Interviewer: The target is the Transposase C of IS166 homeodomain protein from Microbulbifer.

Target sequence: MPLQVSSKALDPSEIRCLRRELEQEIAWLQRQQEALADSESENQQSLRRTLDGMIFSRRALLGRMPR

Starting nanobody, numbered sequentially: QVQLQESGGGLVMTGGSLRLSCAVSGRSFSRYSMAWFRQAPGKEREFVSGMSPSGSTTYSADSVKDRFTISRDKTKNTVYLQMNSLKPEDTAVYYCAAAKFDLGDNAHIPQLYQYWGQGTQVTVSS

Predicted structure:
Amino acid sequence: MPLQVSSKALDPSEIRCLRRELEQEIAWLQRQQEALADSESENQQSLRRTLDGMIFSRRALLGRMPR
Amino acid sequence: QVQLQESGGGLVMTGGSLRLSCAVSGRSFSRYSMAWFRQAPGKEREFVSGMSPSGSTTYSADSVKDRFTISRDKTKNTVYLQMNSLKPEDTAVYYCAAAKFDLGDNAHIPQLYQYWGQGTQVTVSS
């Protein structure tokens, strides 16, 4: 699902659904990150940086969402 | 809960064509990044082609971009890979994969895909 918010305000239940979806994405990304332990290959280091960025951006979006 | 089922593989002569299909069940794929990967014996799984959730952007590995085209049919909830000018090097098991977010420039990274089919064998003989 795109993380864009429409120009119209979402009701509280829609906001809770979007937050839960983001939390599920973060949890899945963290599991992928855990699977990379103990590798020094350049490809796995690049993937770790990509996963870090994806997690960071989703956490930032969660922090900006209305309560 | 998305299930993916590939079909359309088989034996084909060099220079021939095949179209692979990936049926998506359980949910509409309209929110999913979709991709094809392949794995030849003794090799790492490699990205072939991918498509953004809207279908407006496609990505392809350099080795196939002039020969393979990813497409979809939203009414059939099916993704396709049209493979033309096949070479023996294209011999592999082809997998359909899906991820529930737009992967952008990361579409080539298999670890980012949440759902995978069981694969369909493509064999290109000389």

Designer: All structures and binding changes here are computer predictions, not laboratory measurements.

Interviewer: What comes of the first round, the binder's Arg31 to Tyr in CDR1, with Phe101 to Met and Asn106 to Phe in CDR3?

Designer: Predicted affinity is lower than the start's. Neither design is placed reliably on the target, so contacts can't explain why.

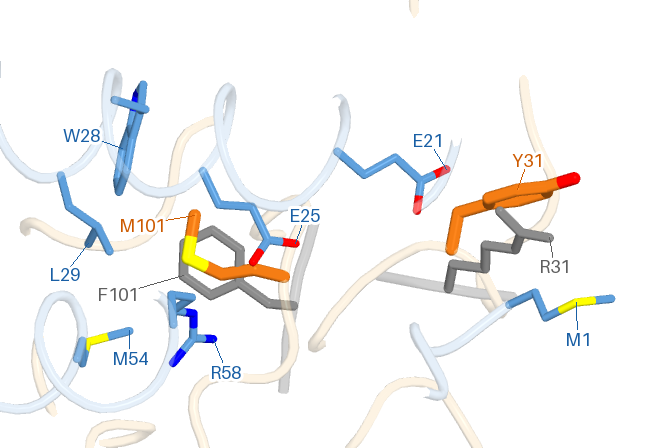
Phe101 to Met and Arg31 to Tyr with target Glu21, Glu25 and Trp28; old side chains are gray, new ones orange and target residues blue. Throughout, dashed lines are the polar contacts of just the one model drawn; the discussion ignores those that don't recur across predictions.

Interviewer: And Phe101 to Thr alone?

Designer: That is expected to be a weaker binder. Threonine gives up a large aromatic surface, but the binding position remains uncertain.

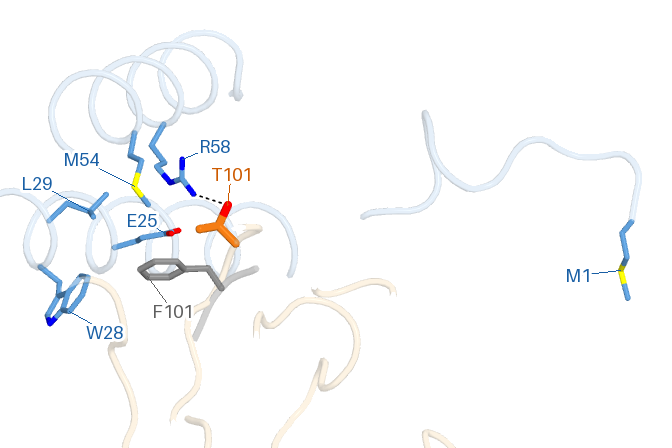
Phe101 to Thr with target Trp28, Met54 and Arg58.

Interviewer: What about Gln111 to Leu, Leu112 to Tyr and Gln114 to Phe, all in CDR3?

Designer: Predicted affinity falls. The model still can't settle on a placement, and no single mutation can be blamed.

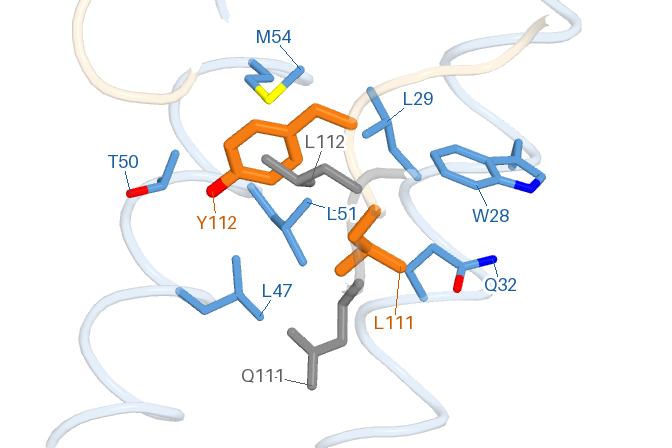
Leu112 to Tyr and Gln111 to Leu with target Leu47, Leu51 and Met54.

Interviewer: Leu112 to His?

Designer: It is expected to bind more weakly than the start. Histidine is more polar, though there are no dependable contacts to interpret.

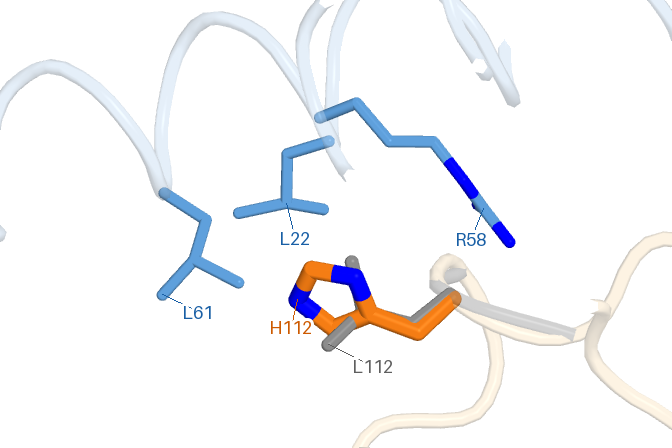
Leu112 to His with target Leu22, Arg58 and Leu61, the old binder laid onto the new pose.

Interviewer: And Leu112 to Phe?

Designer: Predicted affinity is lower here too, with the pose unresolved. Being hydrophobic may not be enough at this position. The start remains the best design so far.

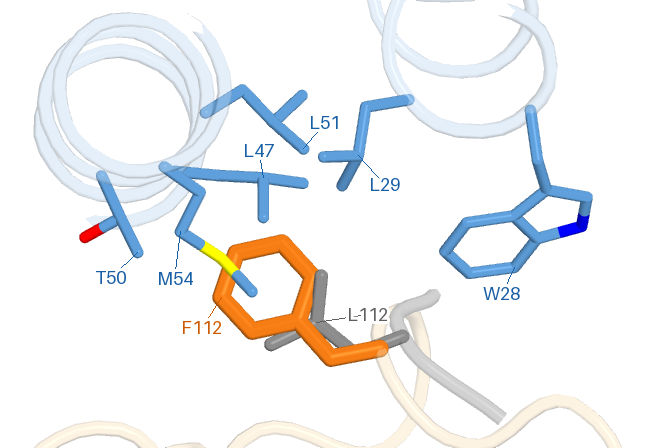
Leu112 to Phe with target Leu47, Leu51 and Met54.

Interviewer: How does Gln114 to Arg fare?

Designer: It is expected to be a much stronger binder, and becomes the best design so far. A credible pose emerges, with Arg114 lying against the target's Trp28. Arginine's flat, charged tip suits an aromatic ring, which may outweigh repulsion from the target's nearby Arg31.

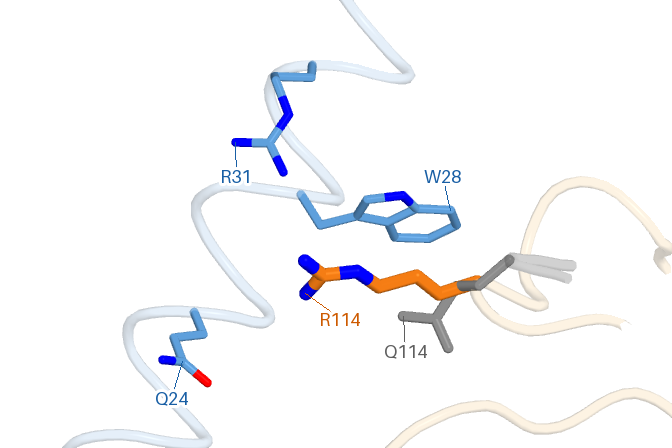
Gln114 to Arg with target Gln24, Trp28 and Arg31.

Interviewer: On that design, what does the binder's Arg31 to Asn do?

Designer: Predicted affinity drops sharply. Arginine touches target Leu18 and forms a salt bridge with Glu21, whereas the shorter, neutral asparagine makes no lasting contact. The binder's Ser28 also loses its hydrogen bond to Glu21, and Phe101 leaves Glu21 and Glu25. Binder Arg27, Lys100 and Arg114 gain salt bridges to those glutamates, apparently without making up the loss.

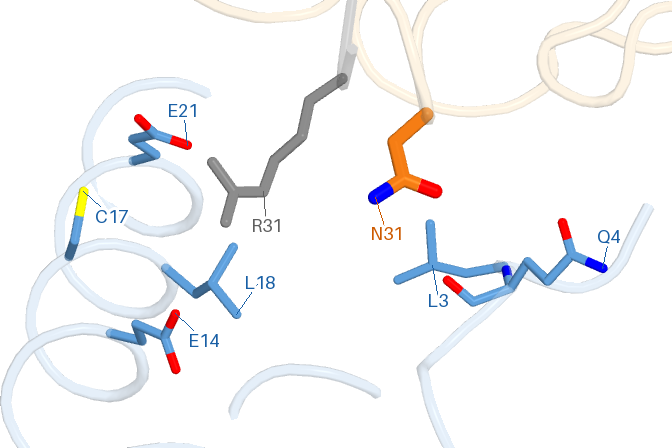
Arg31 to Asn with target Leu18 and Glu21.

Interviewer: And Ala99 to Val, in CDR3?

Designer: A far weaker binder is expected. Alanine has no stable target contact, yet with valine the pose becomes unreliable. The branched side chain might disturb the loop, but the contacts don't say.

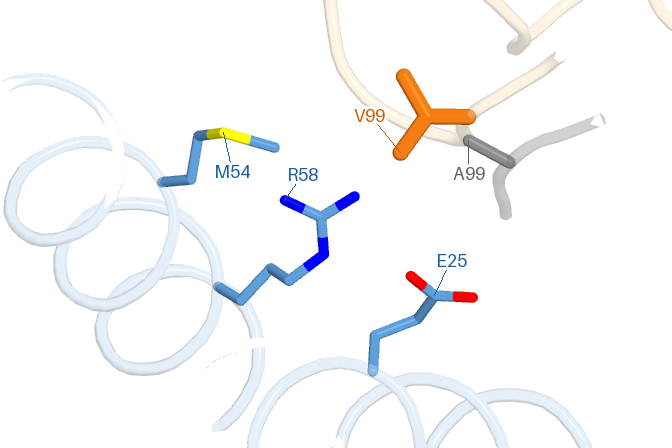
Ala99 to Val with target Glu25, Met54 and Arg58.

Interviewer: What happens with Phe101 to Gln?

Designer: Predicted affinity is lower. The ring rests on target Leu18, Glu21, Leu22 and Glu25, while glutamine, in a shifted pose, touches Met54 and hydrogen-bonds to Arg58. The binder's Ile109 and Leu112 reach target Leu47, but its Ser28 and Arg31 lose Glu21. A polar amide is probably a poor substitute against leucines.

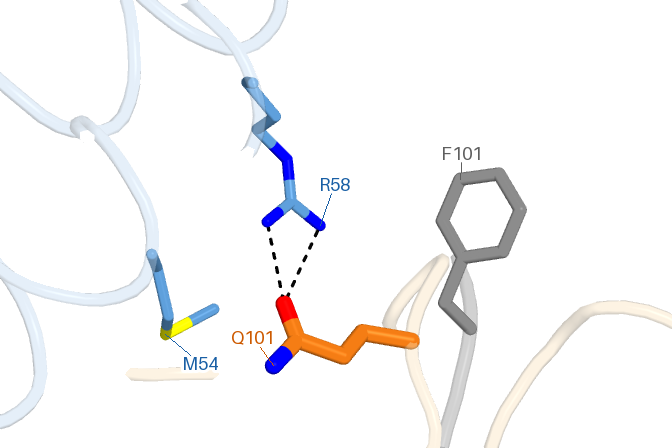
Phe101 to Gln with target Met54 and Arg58, the old binder laid onto the new pose.

Interviewer: Leu103 to Ser, also in CDR3?

Designer: This is expected to bind much more weakly. Leucine only grazes target Met54 and Arg58, yet serine leaves no trustworthy pose. Such light contact hardly explains so large an effect.

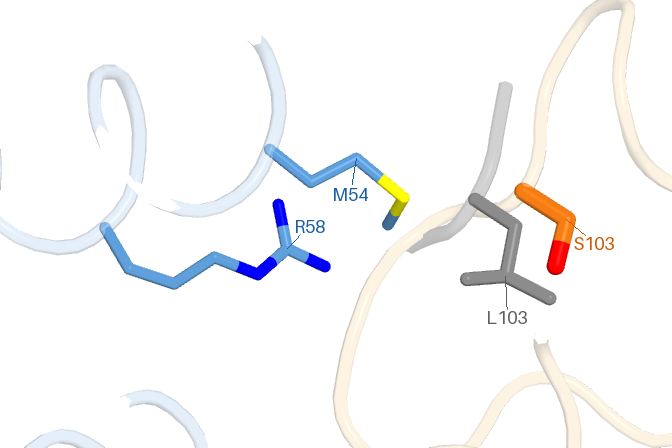
Leu103 to Ser with target Met54 and Arg58, the variant laid onto the earlier pose.

Interviewer: What about Ser28 to Tyr in CDR1, with Tyr113 to Phe and Arg114 to Trp in CDR3?

Designer: Predicted affinity is far lower, and the placement becomes uncertain. Beforehand, Ser28 hydrogen-bonds to target Glu21, Tyr113 brushes Trp28 and Arg114 lies against it. Losing the arginine may matter, but the effects can't be separated. The design with only Gln114 to Arg stays ahead.

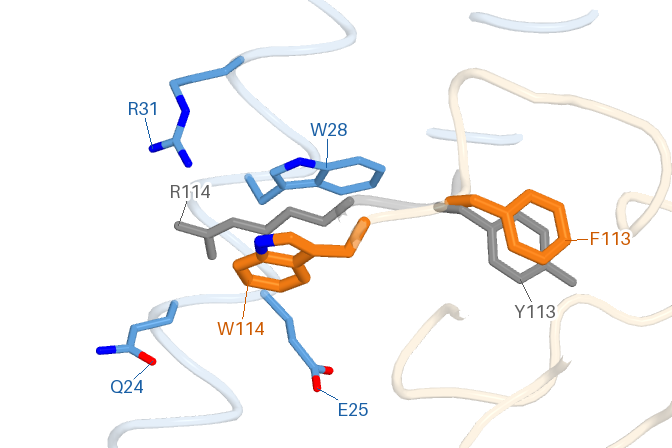
Arg114 to Trp and Tyr113 to Phe with target Gln24, Glu25 and Trp28.

Interviewer: And the binder's Arg31 to Asn and Ser33 to Ala in CDR1, plus Lys100 to Leu in CDR3?

Designer: The result is expected to be a much stronger binder, and all three carry forward in the best design so far. Lys100 only skims the target, whereas Leu100 nestles against Glu21 and Glu25, and its backbone hydrogen-bonds to Arg58. Position 33 has no steady contact either way, and Asn31 gives up arginine's hold on target Leu18 and Glu21.

As the pose shifts, the binder's Ser28 and Phe101 leave Glu21, while its Arg27 forms a salt bridge and its Tyr32 a hydrogen bond there. Since Asn31 alone lowers predicted affinity, the gain seems to need one or both other mutations. Leucine covering the glutamates' carbon stems is a plausible contributor, though its effect isn't isolated.

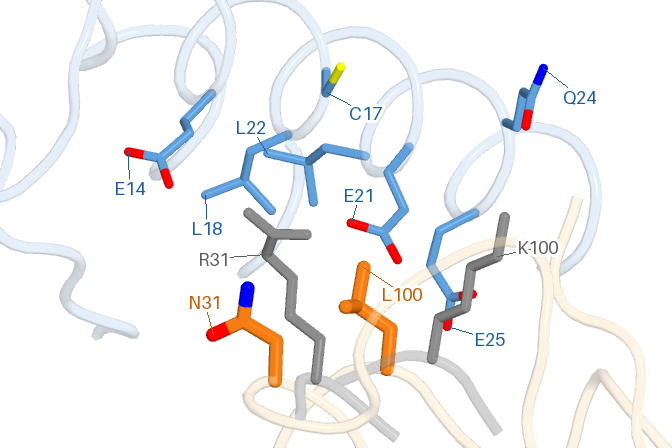
Lys100 to Leu and Arg31 to Asn with target Leu18, Glu21 and Glu25.

Interviewer: From there, what does Leu112 to Gly do?

Designer: Predicted affinity falls steeply. Leucine sits against target Leu47, Thr50, Leu51 and Met54, a largely hydrophobic helical patch. Glycine has no side chain to cover it and only skims the target. The pose moves, and Phe101 loses target Arg58. With histidine and phenylalanine also faring worse earlier, leucine's shape seems to matter as well as its hydrophobicity.

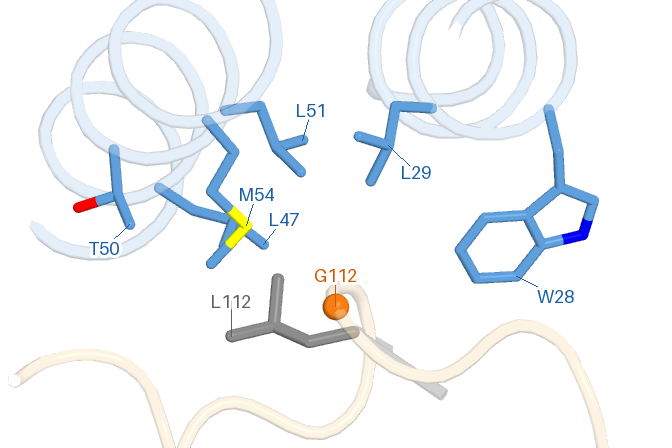
Leu112 to Gly with target Leu47, Thr50, Leu51 and Met54.

Interviewer: And Gln111 to Glu?

Designer: A much weaker binder is expected. Glutamine leans on target Leu47, while glutamate leaves no dependable pose. Their shapes are similar, so the likely problem is a negative charge beside a hydrophobic surface.

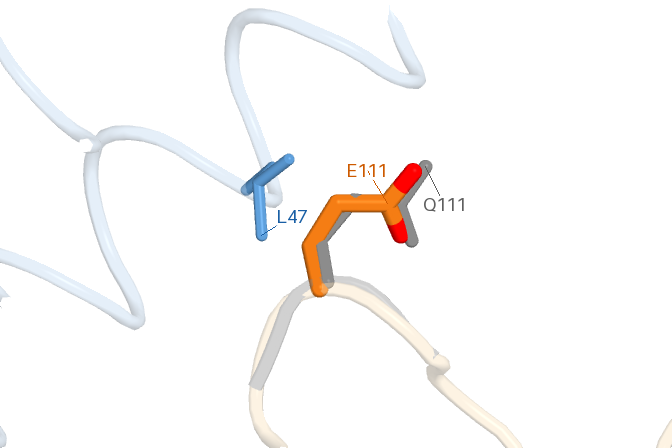
Gln111 to Glu with target Leu47, the variant laid onto the earlier pose.

Interviewer: How about Phe101 to Glu?

Designer: Predicted affinity goes down. In the best design so far, the ring lies among target Leu3, Val5, Leu22, Arg58 and Leu61. Glutamate instead touches Met54 and forms a salt bridge with Arg58. The pose shifts, and although the binder's Leu100 and Asn106 find new partners, its Tyr32 loses the hydrogen bond to Glu21 and its Leu112 leaves Met54. As with threonine and glutamine, a polar group seems unable to replace the ring.

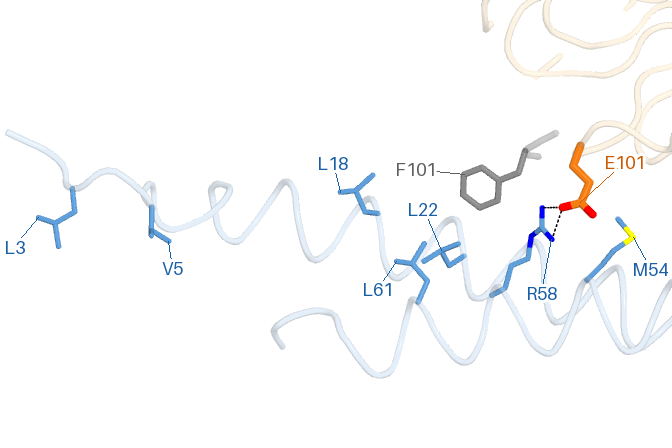
Phe101 to Glu with target Leu3, Val5, Leu22, Met54, Arg58 and Leu61.

Interviewer: And Arg114 to Ala?

Designer: It is expected to be a far weaker binder. Arginine lies along target Gln24 and Trp28 and forms a salt bridge with Glu25, whereas alanine keeps only Trp28. In the altered pose, the binder's Leu100 and Phe101 reach Trp28, but its Arg27 and Tyr32 lose Glu21. Arginine's length and charge probably help hold the whole arrangement in place.

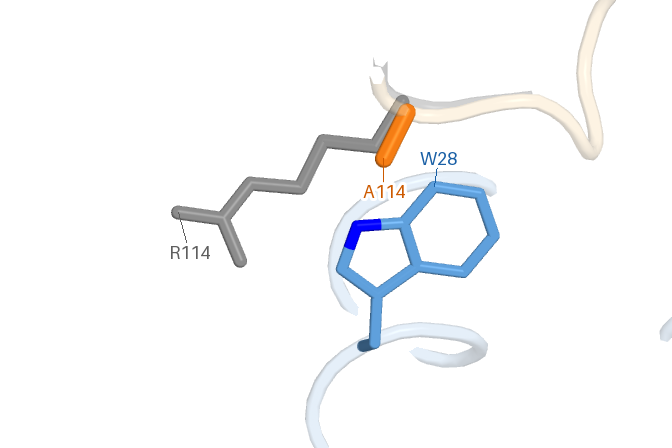
Arg114 to Ala with target Trp28, the old binder laid onto the new pose.

Interviewer: Which design is best overall?

Designer: The one carrying Arg31 to Asn, Ser33 to Ala, Lys100 to Leu and Gln114 to Arg. Its predicted affinity is far higher than the start's, though the modelled interface is only moderately certain.

Final sequence: QVQLQESGGGLVMTGGSLRLSCAVSGRSFSNYAMAWFRQAPGKEREFVSGMSPSGSTTYSADSVKDRFTISRDKTKNTVYLQMNSLKPEDTAVYYCAAALFDLGDNAHIPQLYRYWGQGTQVTVSS

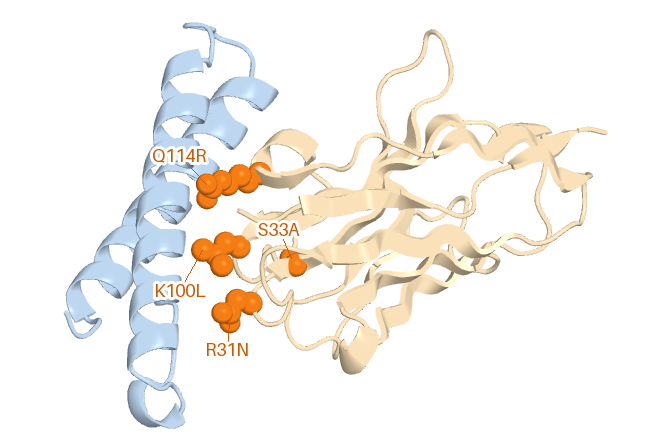
The whole final complex, target pale blue and binder pale orange, with side chains that differ from the start as orange spheres.

Interviewer: So what does this target want from a binder?

Designer: The predictions favor hydrophobic CDR3 side chains on the target's nonpolar patches: aromatic Phe101 among Leu3, Val5, Leu22 and Leu61, Leu112 against Leu47, Leu51 and Met54, and Leu103 on Met54. Neutral Gln111 suits target Leu47.

On the acidic helix, they favor a long, positive Arg114 spanning target Glu25 and Trp28, with the binder's Arg27 and Tyr32 pairing with Glu21. Leu100 fits against both glutamates, though its support comes only from combined mutations.

They disfavor polar replacements at binder positions 101 and 103, negative charge at 111, rings or glycine at 112, valine at 99, shortening Arg114, and changing the binder's Arg31 to Asn on its own. A new salt bridge or hydrogen bond does not appear to repay the loss of well-fitted hydrophobic contact.